The target is a DUF1311 domain-containing protein from Limnothrix. Its site is a mostly helical surface, where nonpolar side chains are bordered by acidic residues, loops and the end of the chain.

Target sequence: MLHHPLAQLSVQTGSQMSSQMNSEMNSHNHSPTWIQQQIQRSAPGWLELWFVGLIAGMGMAFGVGVWPAAAQAQDCQDPQDQTTMNRCAYEGWERVDRTLNQTYQRAIVRLSAPQQHQLVSAQQAWIAFRDRHCAFASGEFEGGSMQPLIEWSCKEIVTQERLNDLQAYRRGTTPPAGRLSQPAADAALNRAYQALLQAQSGSQRSRLIAAEEAWIRFRDRACAFEQSLQSTGDRCVIRLSDQRTVALEEALSNR

The binder is a 63-residue minibinder that meets the site with its first two helices and the loop between them.

Starting binder sequence: MKKYEQITRIMIRMIRKGSLYALRYARFALSEAEKEAEGKATEELKRLFAELREVIDEEEAKL

Predicted starting complex, target first:
Amino acid sequence: MLHHPLAQLSVQTGSQMSSQMNSEMNSHNHSPTWIQQQIQRSAPGWLELWFVGLIAGMGMAFGVGVWPAAAQAQDCQDPQDQTTMNRCAYEGWERVDRTLNQTYQRAIVRLSAPQQHQLVSAQQAWIAFRDRHCAFASGEFEGGSMQPLIEWSCKEIVTQERLNDLQAYRRGTTPPAGRLSQPAADAALNRAYQALLQAQSGSQRSRLIAAEEAWIRFRDRACAFEQSLQSTGDRCVIRLSDQRTVALEEALSNR
Amino acid sequence: MKKYEQITRIMIRMIRKGSLYALRYARFALSEAEKEAEGKATEELKRLFAELREVIDEEEAKL
């Protein structure tokens, strides 16, 4: 079973990933600049607007420089094409990502240094999980116009779920657990994973495996942190396993 | 038509999870998808379109 050898994998991978992810965490704290590049590829004609300085009157006559923000807000309330929808999905995720980073900063400043290291490690593992899970979630539509919408909507949802955790941490608490025992939660997770894995082939099978490996690292680091914050026992593992089980069952039922 | 079934299921799920932009995309796209599938849709796809319209109406009522 993929989950049963987790303790050894988590120990080895966690130590080496913590060192590598400290470097990645620094770049993520400043902005998702890679994502800004995705927006630029979807927004043709931007160069002409900036070179309108030669025709300063064109901006005044049509009010073009006055409307861009208002037009963008109205576009996302009533989108008319796929390019606009993909941009809007990215902007929806960006808002939740900004709120998550603000909440993370308010949570981490109140922690002891050992707790800060654990939360940094958990958050780096969460970023890897988010990206790999959403690559799996959108991967059947690779090369199609729907892939970016599904990917950014997935990231928005996953980021909102993590934001809920961080909001609890900011208050000095942890989210409540489900009602299953840890063995029952683990068994349900393993069944859901195997069922979904059996339904995958090719690149999607590889994406699912990578997502689950990243989830295992995230679970282990997040629960180590939560244990240091509130002595949670098995409750954190049960909660995260229940959440993962639901996500895997939903992915199978979408087929 | 199988791919349309998968996409529709995914959109329903994302809307129920509170994705505002999945909701607004689905509103825009549903009438086009129904028109394109006219006369070709499986019974399952027709059921999914009806479910999607219901979810759209429910979630828009909350706005």
């Amino acid at each position: 079973m993929l989950h049963h050898p987790l303790a050894q994998l988590s120990v080895q991978t966690g130590s080496q990933m913590s060192s590598q992810m400290n470097s990645e965490m620094n770049s993520h704290n400043h902005s998702p600049t890679w994502i800004q590049q995705q927006i630029q590829r979807s927004a043709p004609g931007w160069l002409e607007l900036w070179f309108v300085g030669l025709i300063a009157g064109m901006g005044m006559a049509f009010g073009v420089g006055v409307w861009p923000a208002a037009a963008q807000a109205q576009d996302c309330q009533d989108p008319q094409d796929q390019t606009t929808m993909n941009r809007c999905a990215y902007e929806g995720w960006e808002r939740v990502d900004r709120t998550l980073n603000q909440t993370y900063q308010r949570a981490i400043v109140r922690l002891s240094a050992p707790q800060q290291h654990q939360l940094v490690s958990a958050q780096q593992a969460w970023i890897a999980f988010r990206d790999r899970h959403c690559a799996f979630a959108s991967g059947e539509f690779e090369g199609g116009s729907m892939q970016p919408l599904i990917e950014w909507s997935c990231k928005e949802i996953v980021t909102q779920e993590r934001l809920n955790d961080l909001q609890a941490y900011r208050r000095g608490t942890t989210p409540p657990a489900g009602r299953l025992s840890q063995p029952a939660a683990d068994a349900a997770l393993n069944r859901a994973y195997q069922a979904l894995l059996q339904a995958q082939s090719g690149s999607q099978r590889s994406r699912l495996i990578a997502a689950e490996e990243a989830w295992i690292r995230f679970r282990d680091r997040a629960c180590a942190f939560e244990q240091s914050l509130q002595s949670t026992g098995d409750r954190c593992v049960i909660r995260l396993s229940d959440q993962r089980t639901v996500a895997l069952e939903e992915a199978l039922s979408n087929r | 038509m199988k791919k349309y079934e998968q996409i529709t299921r995914i959109m329903i799920r994302m809307i129920r999870k509170g994705s505002l932009y999945a909701l607004r995309y689905a509103r825009f796209a549903l009438s086009e998808a129904e028109k394109e599938a006219e006369g070709k849709a499986t019974e399952e796809l027709k059921r999914l379109f009806a479910e999607l319209r219901e979810v759209i109406d429910e979630e828009e009522a909350k706005l």

All structures and outcomes here are computed predictions of the interface, not measurements. Each variant is made from the best design so far, called the parent, and compared with it. Mutations are always in the binder.

The first variant pairs Q6G with M11A, both in helix 1. In the parent, Q6 hydrogen-bonds to target E140 and lies against R255, while M11 touches target L149. With these mutations, the complex is predicted to form far less readily. No reliable bound arrangement emerges, and the parent stays. Both mutations remove contacting atoms, and glycine may also destabilize the helix, but their effects cannot be separated.

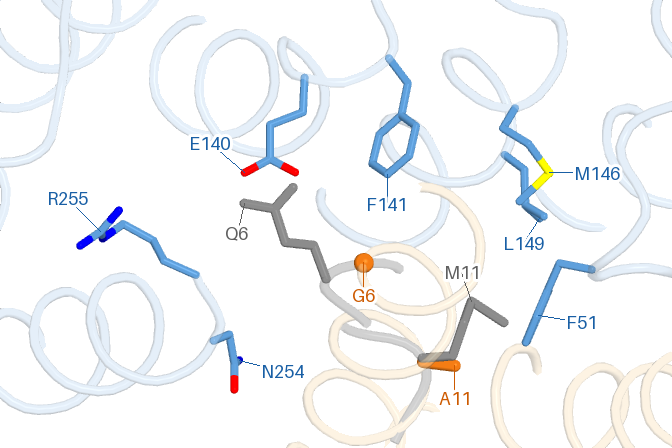
Q6G and M11A near target E140, L149 and R255, with old side chains in gray, new ones in orange and target residues in blue. In every panel, a dashed line is a polar contact in that particular model; a bond that most other predictions lack is treated as absent in the text.

Y21S changes a helix 2 tyrosine that rests against target C76, C88, A89 and G92. This variant is expected to bind less tightly than the parent and is set aside. Its placement on the target is uncertain, but serine is probably too small and polar to cover the patch under the ring.

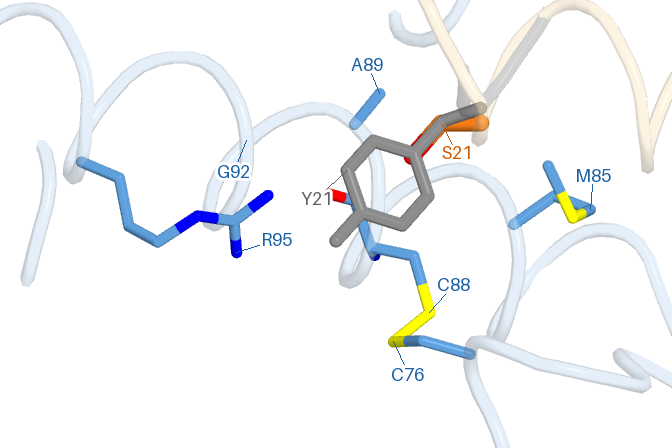
Y21S, with the variant laid onto the parent's pose, near target C76, C88, A89 and G92.

Y21I replaces the same ring over target C76, C88, A89 and G92 with a branched aliphatic side chain. The mutation greatly strengthens the predicted interaction, and the variant becomes the parent. The binder shifts, so that I21 meets target A89, G92, W93, S153 and E156, and its backbone hydrogen-bonds to E156. Binder Y25 gains target P79 and C88, and binder A29 reaches target M146, although Q6 loses its bond to target E140. A compact nonpolar residue seems to let helix 2 settle into a better position.

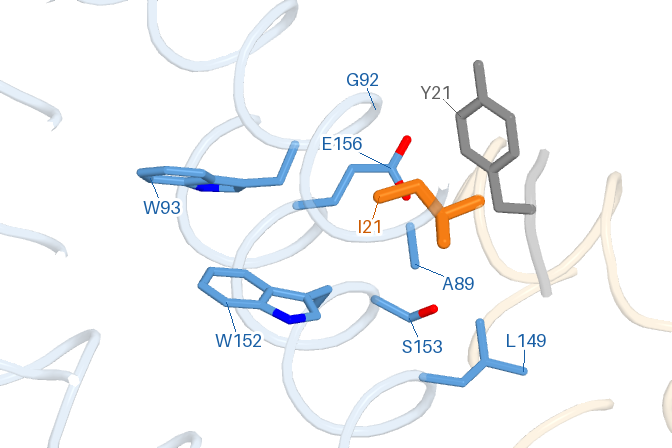
Y21I among target A89, G92, W93, S153 and E156.

The binder is next altered by I7L, at a helix 1 position touching target F141 and M146. Its modelled grip tightens, and I7L is carried forward. Leucine keeps both neighbors and adds target I150, while binder K17 gains contact with target E250. Moving the branch point away from the backbone may help the side chain reach across this nonpolar patch, and leucine also tends to suit helices better.

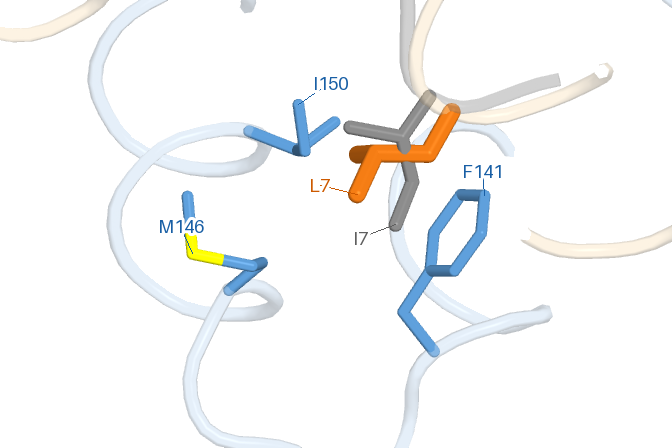
I7L beside target F141, M146 and I150.

R13T and Y25S come together. In helix 1, R13 touches target E250 and hydrogen-bonds to S253 and N254. In helix 2, Y25 bonds to the backbone of target C76 and contacts P79, M85, C88 and L149. With both mutations, the complex is predicted to form more readily, so both pass into the parent. T13 retains target E250 and the bond to N254, and S25 retains M85 and L149. Binder R24 gains target Q77, while binder M11 loses target I150. The shorter side chains touch less, so the contacts do not readily explain the gain, and neither mutation can be credited alone.

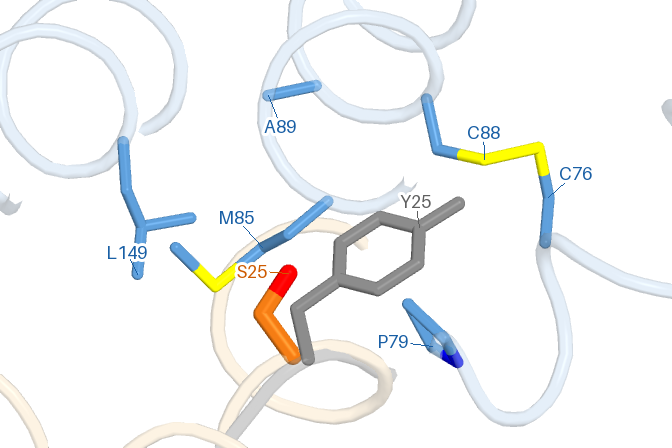
Y25S near target C76, P79, M85, C88 and L149.

L7H puts a polar ring where leucine meets target F141, M146 and I150. The variant is computed to bind about as tightly as the parent, which keeps L7. Histidine reaches the same residues, and target M146 gains binder Y4 while losing binder A29. Since leucine and histidine both reach I150 and isoleucine does not, reach may matter more here than strict hydrophobicity.

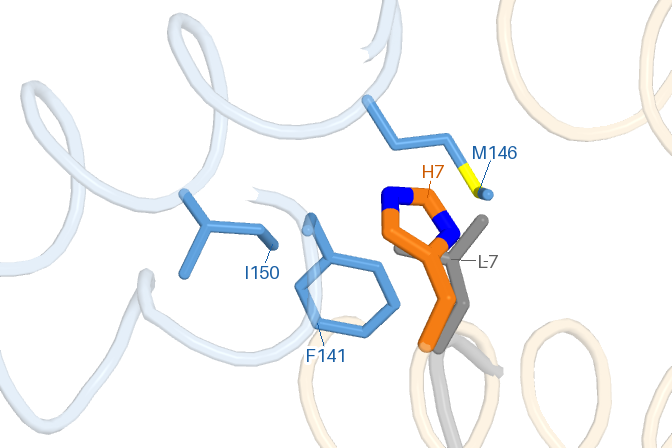
L7H beside target F141, M146 and I150.

G18N adds a side chain to a loop glycine with no consistent target contact. It leaves the predicted interaction essentially alone and is not kept. Asparagine only grazes target Q160, probably too lightly to matter.

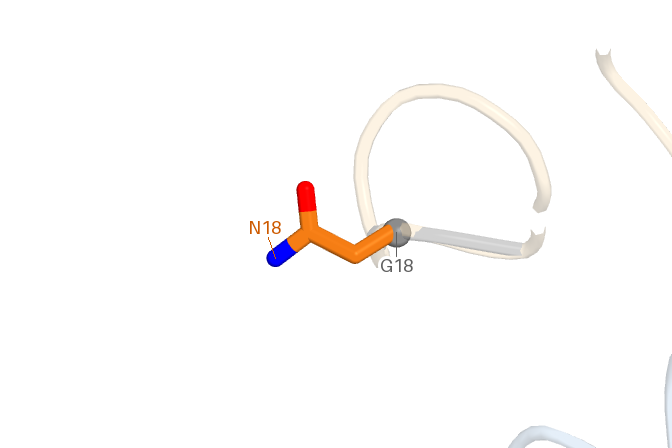
G18N, with no target residue close enough to be drawn.

I21L alters the residue that, in the current parent, sits among target A89, G92, W93, W152, S153 and E156. The binder's modelled grip loosens, and I21 stays. Leucine has the same neighbors and the same backbone bond to E156, so the contacts do not account for the loss. Isoleucine's branching near the backbone may simply fit this space more closely.

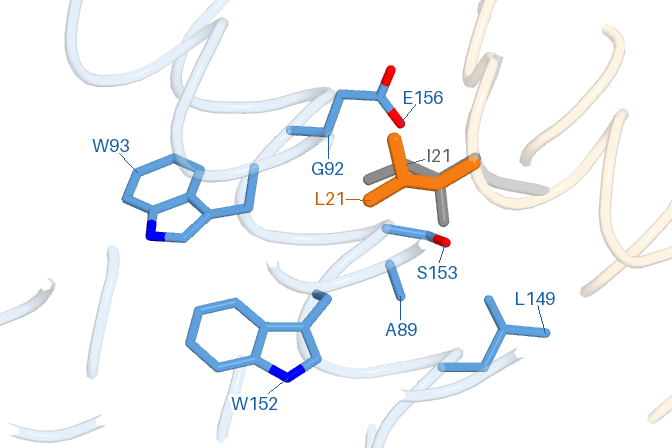
I21L among target A89, G92, W93, W152, S153 and E156.

M14L shortens a helix 1 side chain that spans target I150, S153, C154 and I157. With this mutation, the complex is expected to form about as readily, and the parent keeps M14. Leucine touches only S153, which suggests that methionine's wider reach is not essential.

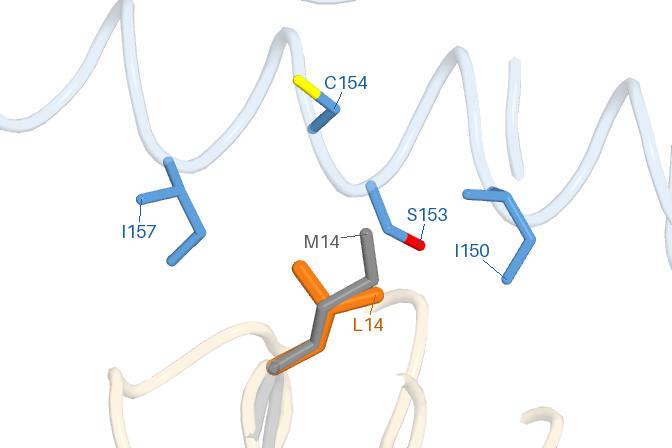
M14L near target I150, S153, C154 and I157.

K3M is combined with S25F. K3, early in helix 1, forms a salt bridge with target E140 and a hydrogen bond to its backbone, while S25 touches target M85 and L149. The variant is predicted to bind far less tightly than the parent and is dropped. It cannot be placed on the target with confidence. Methionine cannot make the salt bridge, and phenylalanine restores bulk where tyrosine once sat, without its hydroxyl. Either or both could be responsible.

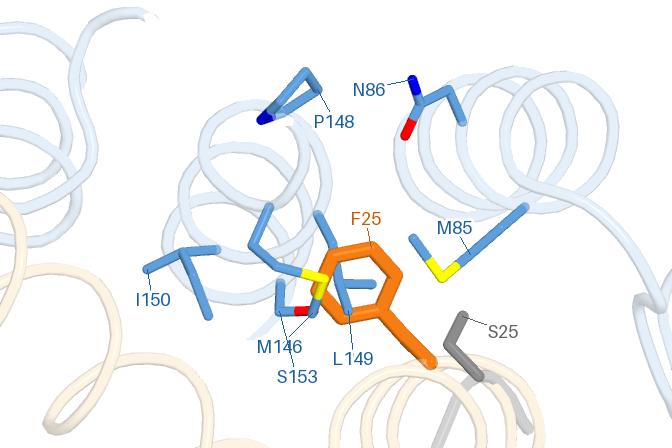
S25F, with the variant laid onto the parent's pose, near target M85, M146 and L149.

R9Y and K17N replace two basic residues of helix 1. R9 lies against target N254 and bonds to the backbone of R255. K17 runs along target I157 and E250, forming salt bridges with E161 and E250. The pair greatly weakens the predicted interaction and is not retained. No dependable complex is available to inspect. Losing positive charge beside the acidic residues is a plausible cause, though a poorly accommodated tyrosine could also contribute.

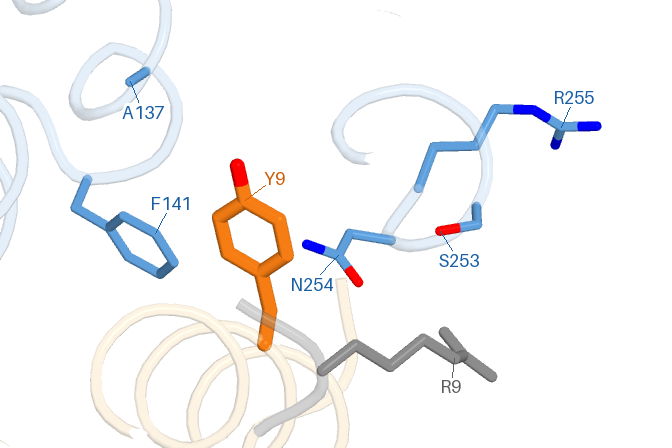
R9Y near target F141, S253, N254 and R255.

S19H enlarges a loop serine that hydrogen-bonds to target E156 and touches I157. The computed grip loosens, so S19 remains. Histidine keeps these contacts and adds target S153, but binder M14 loses target I150, binder K17 loses target I157, and the salt bridge from binder K3 to target E140 disappears. The ring may make room for itself at the expense of helix 1.

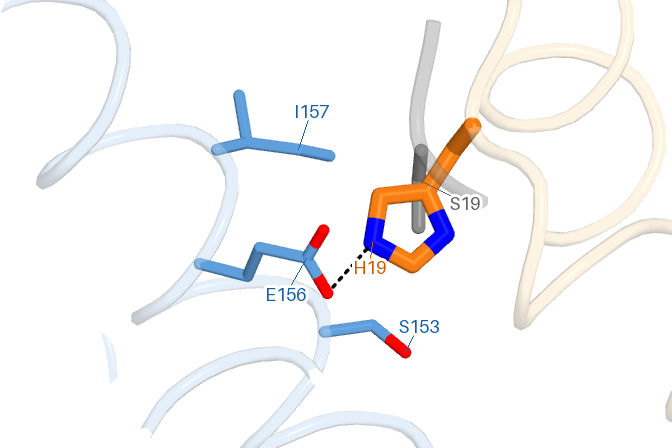
S19H beside target S153, E156 and I157.

I10Q puts an amide in helix 1 where isoleucine contacts target F141 and N254. The resulting complex is predicted to form about as readily, and the parent is unchanged. Glutamine leans on target I150 instead, and binder Q6 picks up target E140. The new contacts may roughly offset the lost ones.

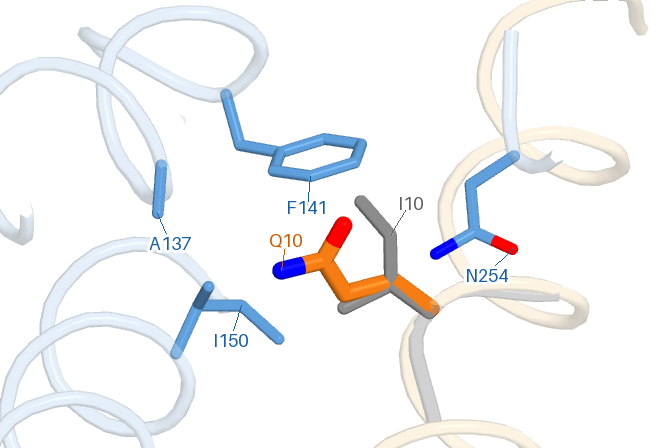
I10Q near target F141, I150 and N254.

I21R brings a long, charged side chain to the position surrounded by target A89, G92, W93, W152, S153 and E156. The variant is expected to bind far less tightly than the parent and is set aside. Arginine bonds to the backbone of target C76 and touches C88, A89, G92 and E156, but gives up both tryptophans, S153 and the backbone bond to E156. Binder K3 also loses its salt bridge. Arginine appears unable to sit where the compact isoleucine does.

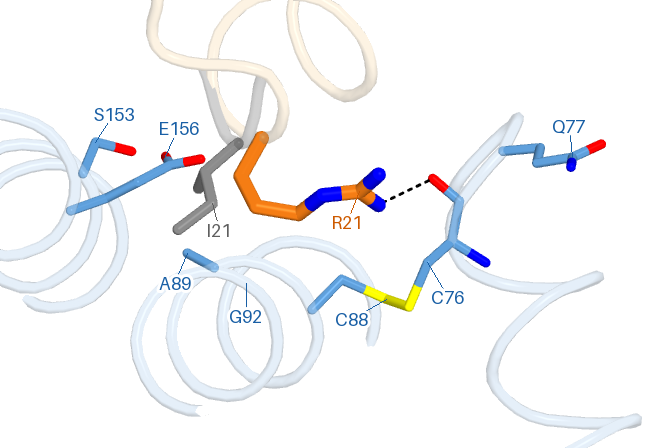
I21R among target C76, C88, A89, G92 and E156.

M14Y substitutes an aromatic ring for the methionine lying across target I150, S153, C154 and I157. It weakens the modelled interaction and is not kept. Tyrosine holds the same neighbors, and binder I21 and R24 gain target C88 and P79, respectively. However, binder R9 loses its bond to target R255, K17 no longer lies along target E250, and S19 leaves target I157. Given that leucine is tolerated, the rigid ring's bulk is the likely problem.

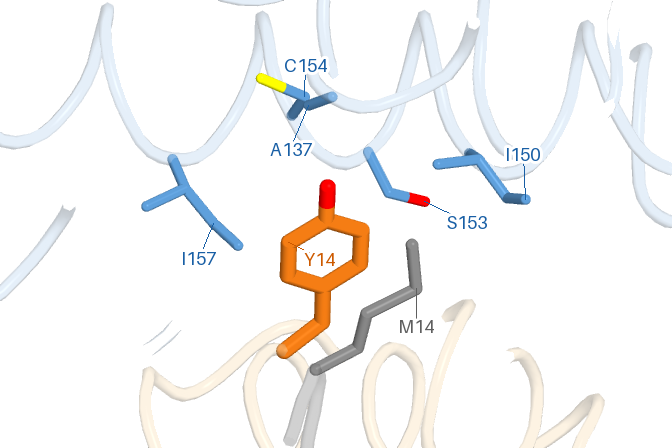
M14Y, with the parent laid onto the variant's pose, near target I150, S153, C154 and I157.

L20D changes a residue at the start of helix 2 whose backbone hydrogen-bonds to target E156. The predicted grip stays about as it was, and L20 is retained. Aspartate makes the same bond, and binder R24 gains a hydrogen bond to target Q77. The side chain probably matters little because this contact runs through the main chain.

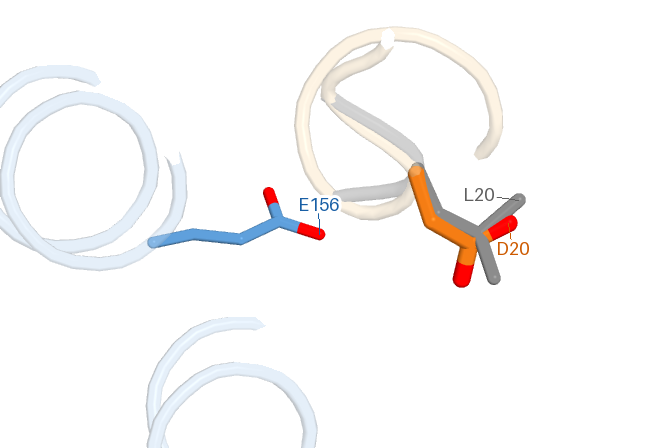
L20D beside target E156.

R9K swaps one basic residue for another where arginine touches target N254 and bonds to the backbone of R255. With lysine, the complex is computed to form about as readily, and the parent keeps R9. Both contacts survive, so either long, positive side chain seems to serve.

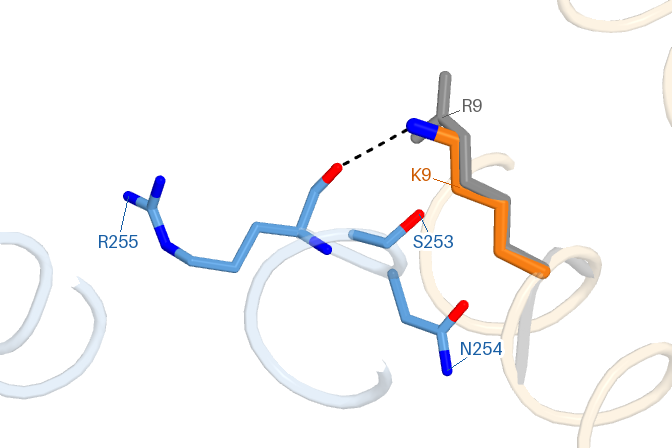
R9K near target S253, N254 and R255.

A22S adds a hydroxyl to a helix 2 alanine that just brushes target S153. The variant is predicted to bind about as tightly as the parent and is not carried forward. Serine hydrogen-bonds to S153, but that bond may only repay the cost of taking the hydroxyl out of water.

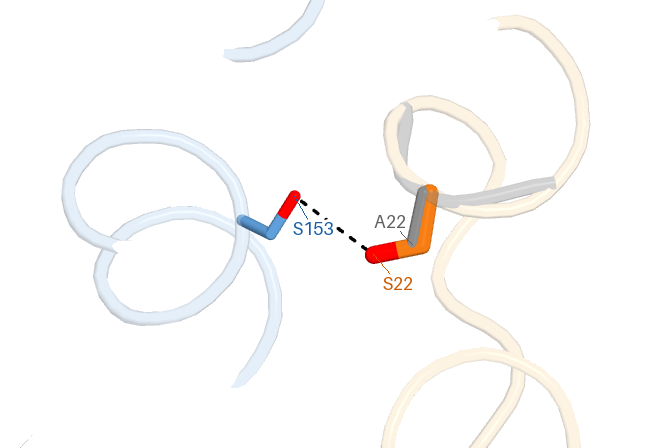
A22S beside target S153.

The best design overall carries I7L, R13T, Y21I and Y25S. It is predicted to bind far better than the starting binder, and its interface is modelled with confidence.

Final binder sequence: MKKYEQLTRIMITMIRKGSLIALRSARFALSEAEKEAEGKATEELKRLFAELREVIDEEEAKL

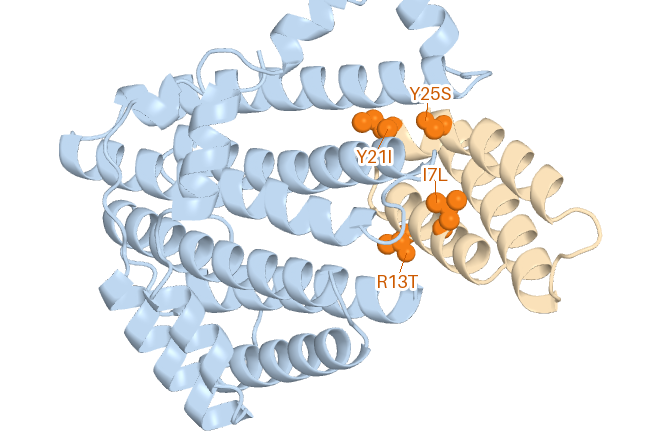
The whole final complex, with the target in pale blue, the binder in pale orange and the side chains that differ from the start as orange spheres.

The predictions favor, most clearly, isoleucine at binder position 21, seated among target A89, G92, W93, W152 and S153 with its backbone bonded to E156. Tyrosine, serine, arginine and even leucine fare worse. Along helix 1, they favor a residue at position 7 that reaches target F141, M146 and I150, as leucine and histidine do, and a medium-sized nonpolar residue at 14, either methionine or leucine. Threonine at 13 and serine at 25 are favored as a pair.

Around this core, the best predicted interface has a small serine at 19 bonded to target E156, and arginine or lysine at 9 by the target's chain end. It also keeps K3 against target E140, K17 against target E161 and E250, Q6 by target R255 and M11 on target L149. These last four binder residues are changed only in double mutants, so their individual worth is uncertain. Positions 10, 18, 20 and 22 accept the polar replacements tried, without predicted gain. The predictions argue against bulky rings at 14 and 19, and strongly against the pairs Q6G with M11A, K3M with S25F, and R9Y with K17N.